# Mutating a helical minibinder against a DUF5329 protein

The target is a DUF5329 domain-containing protein from Pseudomonadota.

Target sequence: MKRTLSTILFSLACGLSAAAPAPAPVRAEIDALLARLQASGCQFNRNGTWHSAADARNHLLRKLDYLEDKGKVQSTEQFIALAASGSSSSGKPYKVRCGAQVEAVDSAAWLGSELAAIRAGKRG

Starting 81-residue minibinder: PSEEERERLFEAYVDEMDNKLLFFGVDFSDYLARRRRLAELGGEDGEEARRLRRQIAEDERALRRKMEEIIELTREYLRQQ

Here is the predicted structure of the unmutated complex.
Amino acid sequence: MKRTLSTILFSLACGLSAAAPAPAPVRAEIDALLARLQASGCQFNRNGTWHSAADARNHLLRKLDYLEDKGKVQSTEQFIALAASGSSSSGKPYKVRCGAQVEAVDSAAWLGSELAAIRAGKRG
Amino acid sequence: PSEEERERLFEAYVDEMDNKLLFFGVDFSDYLARRRRLAELGGEDGEEARRLRRQIAEDERALRRKMEEIIELTREYLRQQ
Repeated sequence: MKRTLSTILFSLACGLSAAAPAPAPVRAEIDALLARLQASGCQFNRNGTWHSAADARNHLLRKLDYLEDKGKVQSTEQFIALAASGSSSSGKPYKVRCGAQVEAVDSAAWLGSELAAIRAGKRG
Repeated sequence: PSEEERERLFEAYVDEMDNKLLFFGVDFSDYLARRRRLAELGGEDGEEARRLRRQIAEDERALRRKMEEIIELTREYLRQQ
């Protein structure tokens, strides 16, 4: 009986034909990017409202879950473009501010810069 | 509701709307790609064509449901004003 349940479990795993998840190197880059975002202490603007880094990470995680399930995360750049550029409803770009007196920059540009640092092997 | 509560309600609405529009757009792109692929098969009734027709039917149902959700989200927001 217990052997039969194990066989059924393996069969179900083989039967999944969902869209491909993000390649492992891409997923690792996104995880590192979100960890840097969380640790940054920056504020993140959506539609005129400033959010904490934790809120911004959660916002991006919800998009990541959907996009990955649909096979739309085949590069880190694709994820940034789809998830972090701006509001389609308002037309406003998302912004990042890393200090009360620092000028805000586009979130996509900030994330691209952080991605470059990850790829260069630099530690923040 | 107060000015601050109206702003909070609007921000929450726009955030949820942006997610729904992103997810709708992804589904619609897949739907269009499957329709193009089916057209490329030129009316052949092979296994791929039958699979595509089933997937397209599923796509259309999912897209209708998402459109209804978008409309209802907007109606709910407007009722709160």

The binder lays its first helix across the target. At one end, its Glu11, Val14 and Asp15 meet target Thr49, Asn47 and Arg46, respectively. Binder Asp18 hydrogen-bonds to a target loop containing Ser87, Ser88 and Ser89. Farther along, binder Leu22, Phe23 and Val26 rest on a target helix bearing Lys63 and Tyr66, while binder Asp27 and Asp30 form salt bridges with target Lys70 and Lys72.

All structures and binding effects here are computed, not measured, and may be mistaken. Each variant is compared with the parent sequence, the best design up to that point.

## A62S

With A62S, the design is predicted to bind more tightly. Neither alanine nor serine at this second-helix position holds a contact with the target. Elsewhere, binder Leu21 settles against target Ser89, and binder Asp18 loses a hydrogen bond to the target's Ser88 backbone. These shifts do not clearly explain the gain. A62S joins the parent sequence.

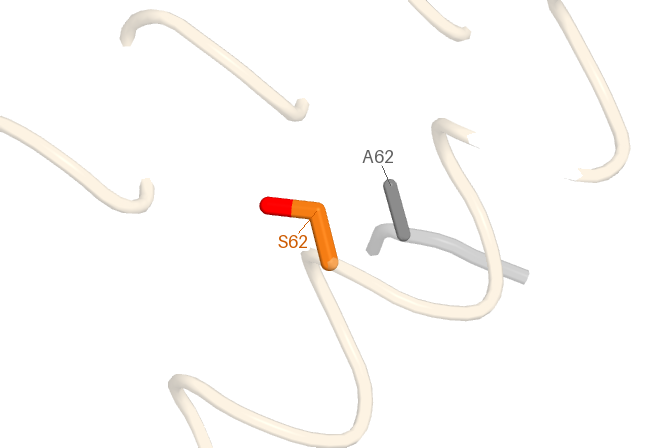
A62S, with the old side chain gray and the new one orange; target residues, blue in close-ups, are too distant to appear. Dashes in these pictures mark polar contacts in a single prediction; the text counts only contacts that most of the models share.

## F10R

F10R leaves predicted binding about the same. Although it sits on the first helix, neither side chain engages the target, which may be why a charge can replace the ring. The parent keeps Phe10.

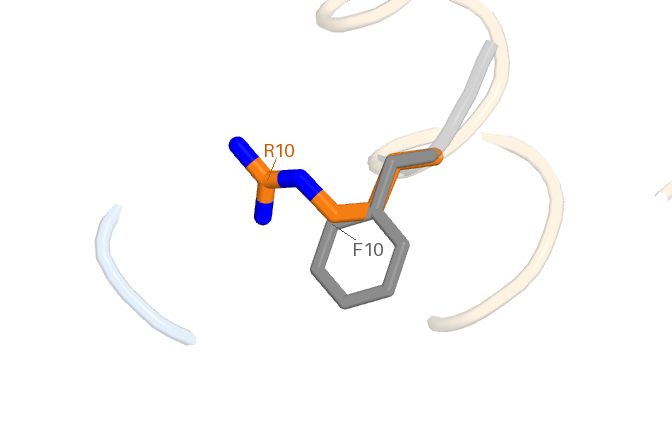
F10R, with no target residue near enough to draw.

## D30E

The D30E variant is predicted to bind more weakly and is dropped. Aspartate forms a salt bridge with target Lys72, whereas glutamate only grazes target Lys70. The charge is unchanged, so the extra length probably misplaces the carboxylate.

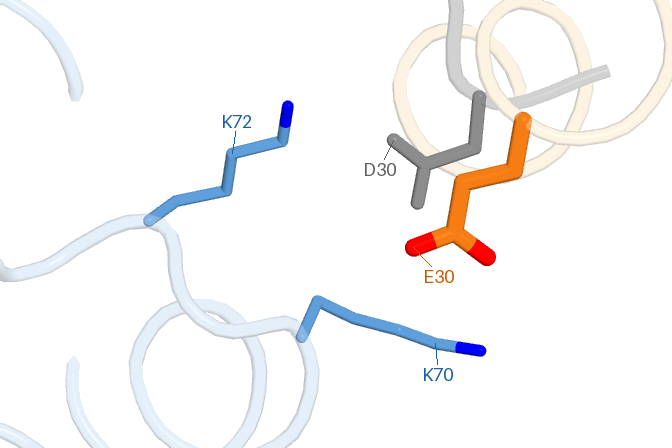
D30E beside target Lys70 and Lys72.

## F23N/V26K/R37I/E48Y

F23N/V26K/R37I/E48Y is predicted to bind far more weakly, and its placement on the target is uncertain. In the parent, Phe23 and Val26 both lie against target Tyr66, while Arg37 and Glu48 make no lasting contact. A lysine at position 26 might be repelled by target Lys70 and Lys72, but no one mutation can be blamed.

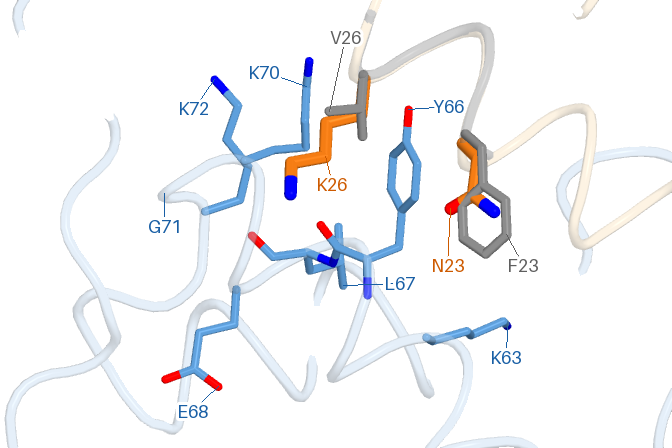
V26K and F23N overlaid on the parent's pose, near target Lys63, Tyr66, Lys70 and Lys72.

## F23Y/D30W/R34F/K66M

Combining F23Y/D30W/R34F/K66M gives a design predicted to bind much more weakly. Binder Tyr23 keeps target Tyr66 but loses Lys63. Binder Trp30 trades the salt bridge for a hydrogen bond to the target's Lys70 backbone. On the second helix, Met66 only brushes target Tyr66, where lysine packed and hydrogen-bonded. Position 34 stays out of contact.

A salt bridge from binder Glu16 to target Arg62 also disappears. Lost charge pairing plausibly contributes, as with D30E.

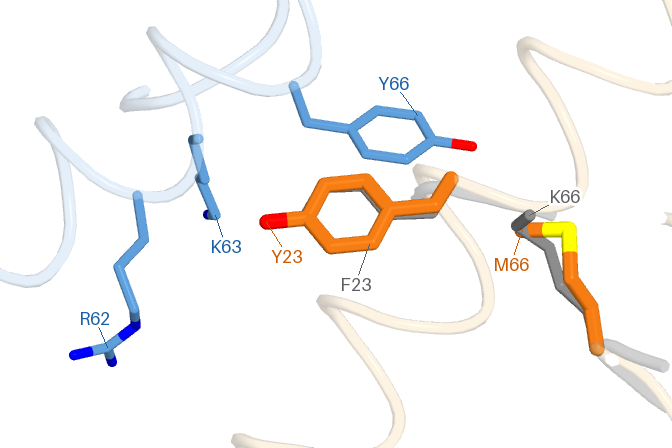
F23Y and K66M with target Arg62, Lys63 and Tyr66.

## E11A/F23Q/A49R/K66Q

Predicted binding holds level with E11A/F23Q/A49R/K66Q, so the parent stands. Binder Ala11 still touches target Thr49, without the hydrogen bond. Binder Gln23 leaves target Lys63 but stays against Tyr66, adding a hydrogen bond through its own backbone. The binder's Gln66 lets go of that tyrosine, its Arg49 contacts nothing, and its Leu22 now reaches target Leu67. The replaced side chains appear dispensable, although gains and losses could be cancelling.

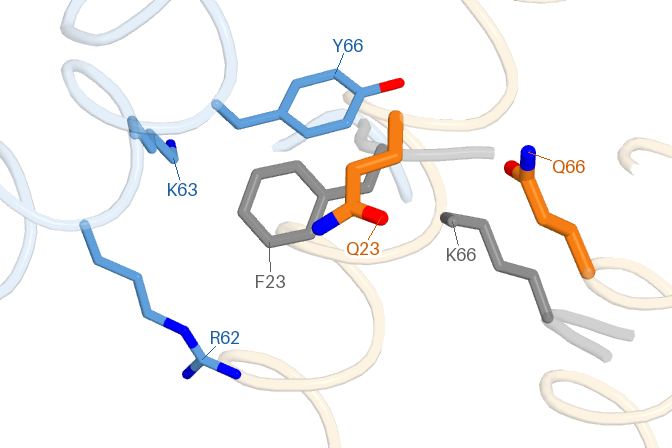
F23Q and K66Q with target Arg62, Lys63 and Tyr66.

## L22F

The L22F variant is predicted to bind more tightly. Leucine touches only target Lys63, while phenylalanine also reaches Leu67 and Ala83. The larger ring likely fills a nonpolar recess among these helical residues more completely. Binder Asp18 also rearranges, exchanging its hydrogen bonds to target Ser89 for ones to Tyr94 and the Ser88 backbone. L22F is carried forward.

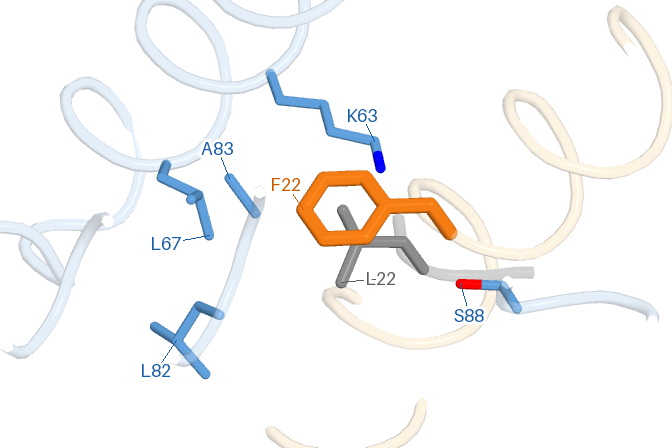
L22F among target Lys63, Leu67, Leu82 and Ala83.

## V14Y

V14Y makes little difference to predicted binding and is not kept. Tyrosine rests on target Asn47, as valine does, and adds a hydrogen bond to Ser89. Meanwhile, binder Asp18 regains target Ser89 but loses Asn47. An added polar contact may do little more than repay the cost of displacing water.

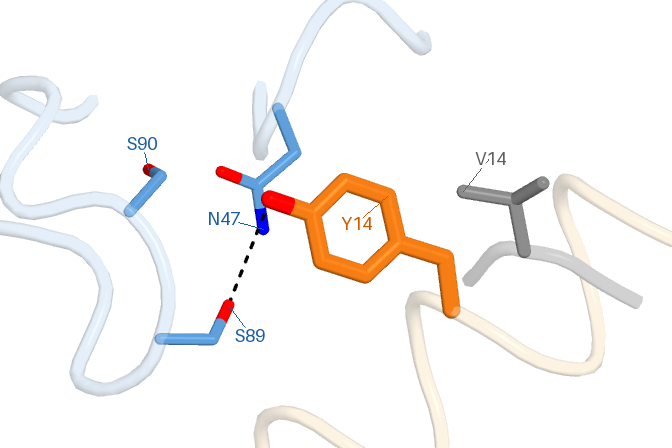
V14Y near target Asn47, Ser89 and Ser90.

## D18Q/L21Q/F22Y/F23Q

With D18Q/L21Q/F22Y/F23Q, the design is predicted to bind more weakly, and it shifts on the target. Binder Gln18 gives up aspartate's hydrogen bonds to target Asn47, Ser87, Ser88 and Tyr94, and binder Gln21 leaves the serine loop. Binder Tyr22 bonds to the target's Leu82 backbone but loses Leu67 and Ala83, while binder Gln23 retains only target Tyr66. Since F23Q was tolerated in another combination, the other mutations are likelier causes.

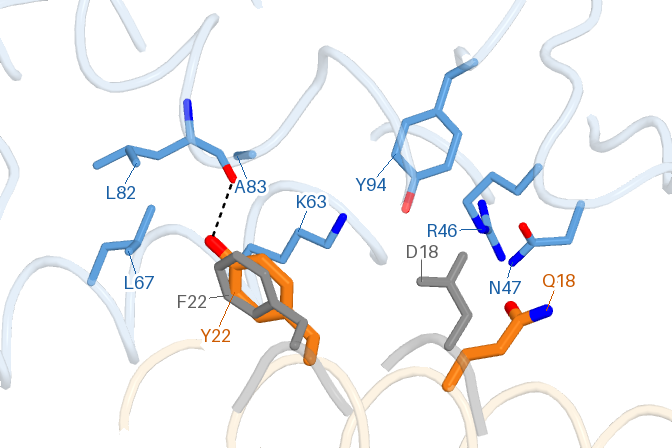
F22Y and D18Q with target Arg46, Asn47, Lys63, Leu82 and Tyr94.

## F22Q

F22Q alone yields a variant predicted to bind far more weakly. Glutamine hydrogen-bonds to target Lys63 and the Leu82 backbone, yet abandons Leu67 and Ala83. The new bonds apparently cannot replace the nonpolar packing of a ring in this recess.

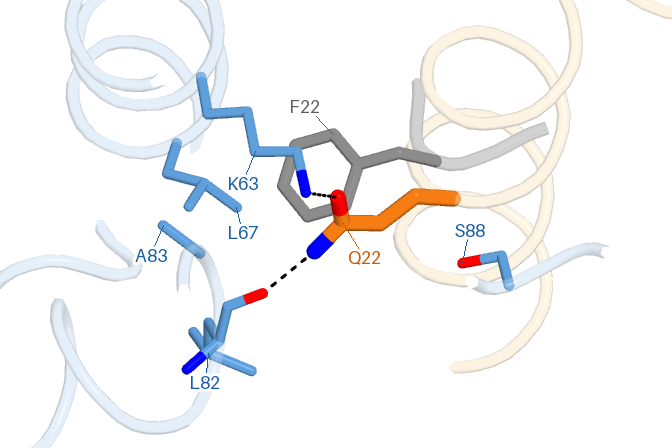
F22Q among target Lys63, Leu67, Leu82 and Ala83.

## D18L/N19D/F22I/F23A

Much weaker binding is predicted for D18L/N19D/F22I/F23A, and no reliable bound arrangement emerges. Leucine cannot supply the side-chain hydrogen bonds of binder Asp18, and both rings beside target Lys63 are gone. Binder Asn19, the partner of target His59, changes too. These losses may compound, but their shares are unknown.

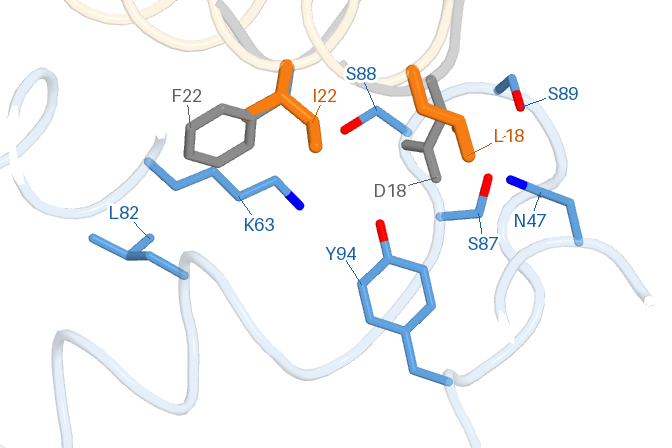
D18L and F22I overlaid on the parent's pose, near target Asn47, Lys63, Ser87 and Tyr94.

## E11L/D27P/D30L/K66M

E11L/D27P/D30L/K66M is predicted to bind far more weakly, with no dependable model of the complex. It removes the acids paired with target Lys70 and Lys72, along with two hydrogen-bond partners of target Tyr66. Proline may also distort the first helix. Binder Glu11 only skims target Thr49 in the parent, so its replacement seems less important.

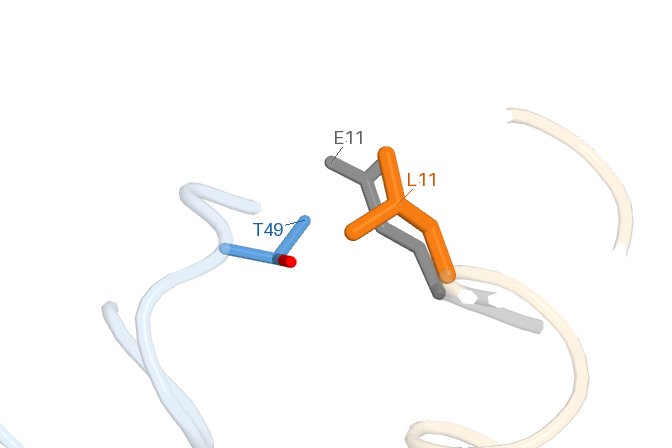
E11L overlaid on the parent's pose, beside target Thr49.

## D27E

The D27E variant is predicted to bind about as tightly as the parent. Glutamate preserves both the hydrogen bond to target Tyr66 and the salt bridge to Lys70. Unlike position 30, this site seems to accommodate either length of acid. The parent retains Asp27.

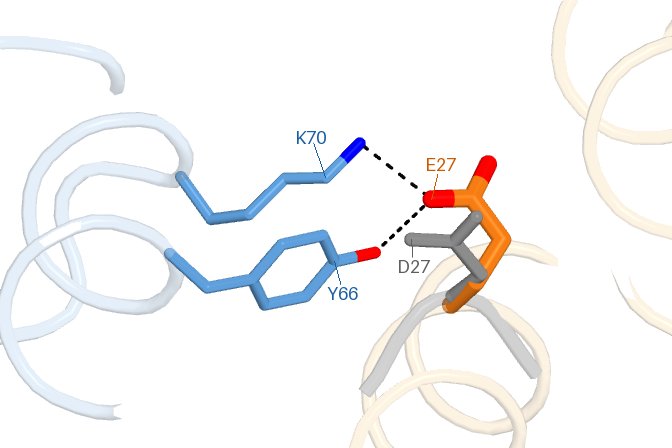
D27E with target Tyr66 and Lys70.

## N19D

Predicted binding is essentially unchanged by N19D, which is set aside. Aspartate keeps the hydrogen bond to target His59 and gains a salt bridge with Arg62. However, binder Glu16 loses its bridge to that same arginine, so one pairing may simply replace another.

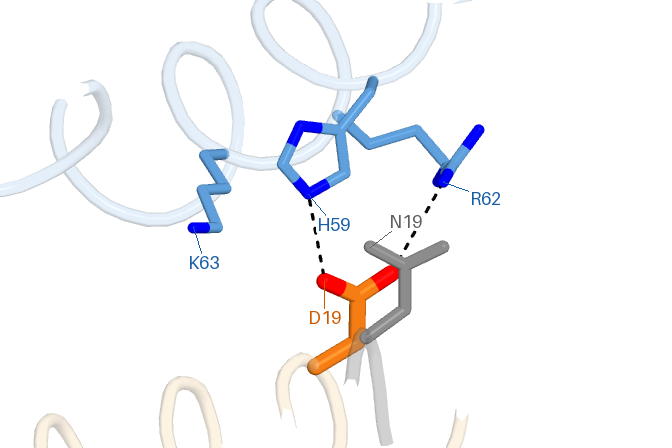
N19D near target His59, Arg62 and Lys63.

## R8E/R35V/R53E/K66Q

R8E/R35V/R53E/K66Q roughly matches the parent in predicted binding and is not adopted. Binder positions 8, 35 and 53 make no persistent target contact before or after. Binder Gln66 still hydrogen-bonds to target Tyr66 but no longer packs against it, suggesting that lysine is not essential here.

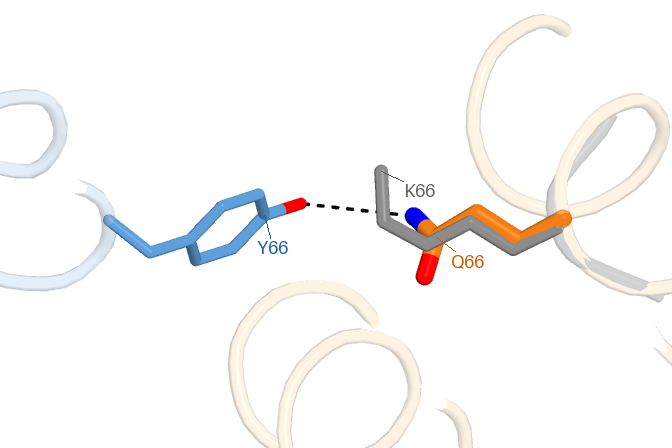
Binder mutation K66Q beside target Tyr66.

## F10R/N19F/F22W/F23E

The F10R/N19F/F22W/F23E variant is predicted to bind more tightly and becomes the parent sequence. Binder Trp22 lies against target Lys63, Tyr66 and Leu67 and hydrogen-bonds to the Leu82 backbone, combining a large ring with a polar bond. Binder Phe19 exchanges the bond to target His59 for packing on Arg62 and Lys63. It may thereby take over from binder position 23, where glutamate now touches only target Tyr66.

Binder Arg10 remains out of contact and was neutral alone. The gain probably arises among the other three mutations, though none is isolated.

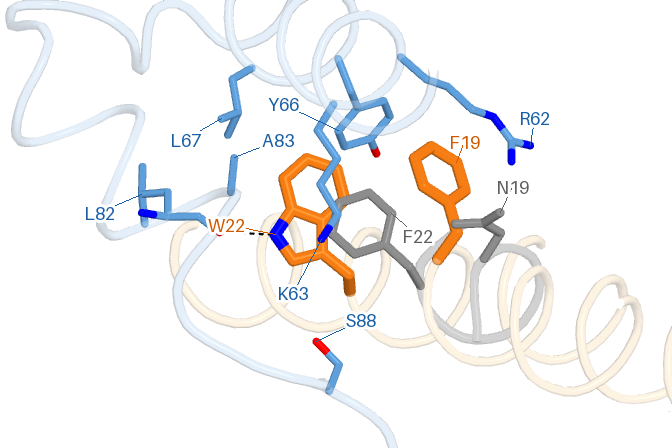
F22W and N19F with target Arg62, Lys63, Tyr66, Leu67 and Leu82.

## What the target wants from a binder

The best design carries F10R/N19F/L22W/F23E/A62S. It is predicted to bind far more tightly than the start, with a confidently modelled interface.

Final sequence: PSEEERERLREAYVDEMDFKLWEFGVDFSDYLARRRRLAELGGEDGEEARRLRRQIAEDERSLRRKMEEIIELTREYLRQQ

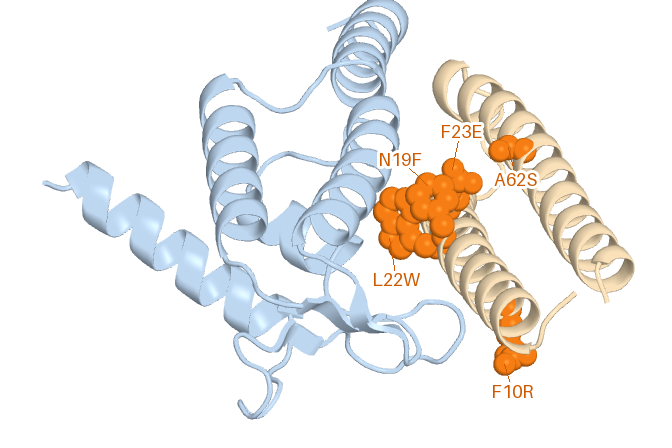
The final complex, with the target pale blue, the binder pale orange and side chains that differ from the start as orange spheres.

The predictions favor a large, mostly nonpolar ring at binder position 22, against target Lys63 and Leu67: phenylalanine, or tryptophan in combination with Phe19 and Glu23. They also favor acids facing the target's lysines, with aspartate at position 30 and either aspartate or glutamate at 27. Keeping binder Asp18 at the serine loop and Val26 against target Tyr66 looks prudent, though that evidence comes only from combined mutations.

Binder positions 10, 11, 14, 23 and 66 appear more forgiving. The predictions argue against glutamine at 22 and a longer acid at 30 and, less directly, against lysine at 26 or proline in the contact helix. They do not reward extra hydrogen bonds at position 22 when these come at the expense of nonpolar packing.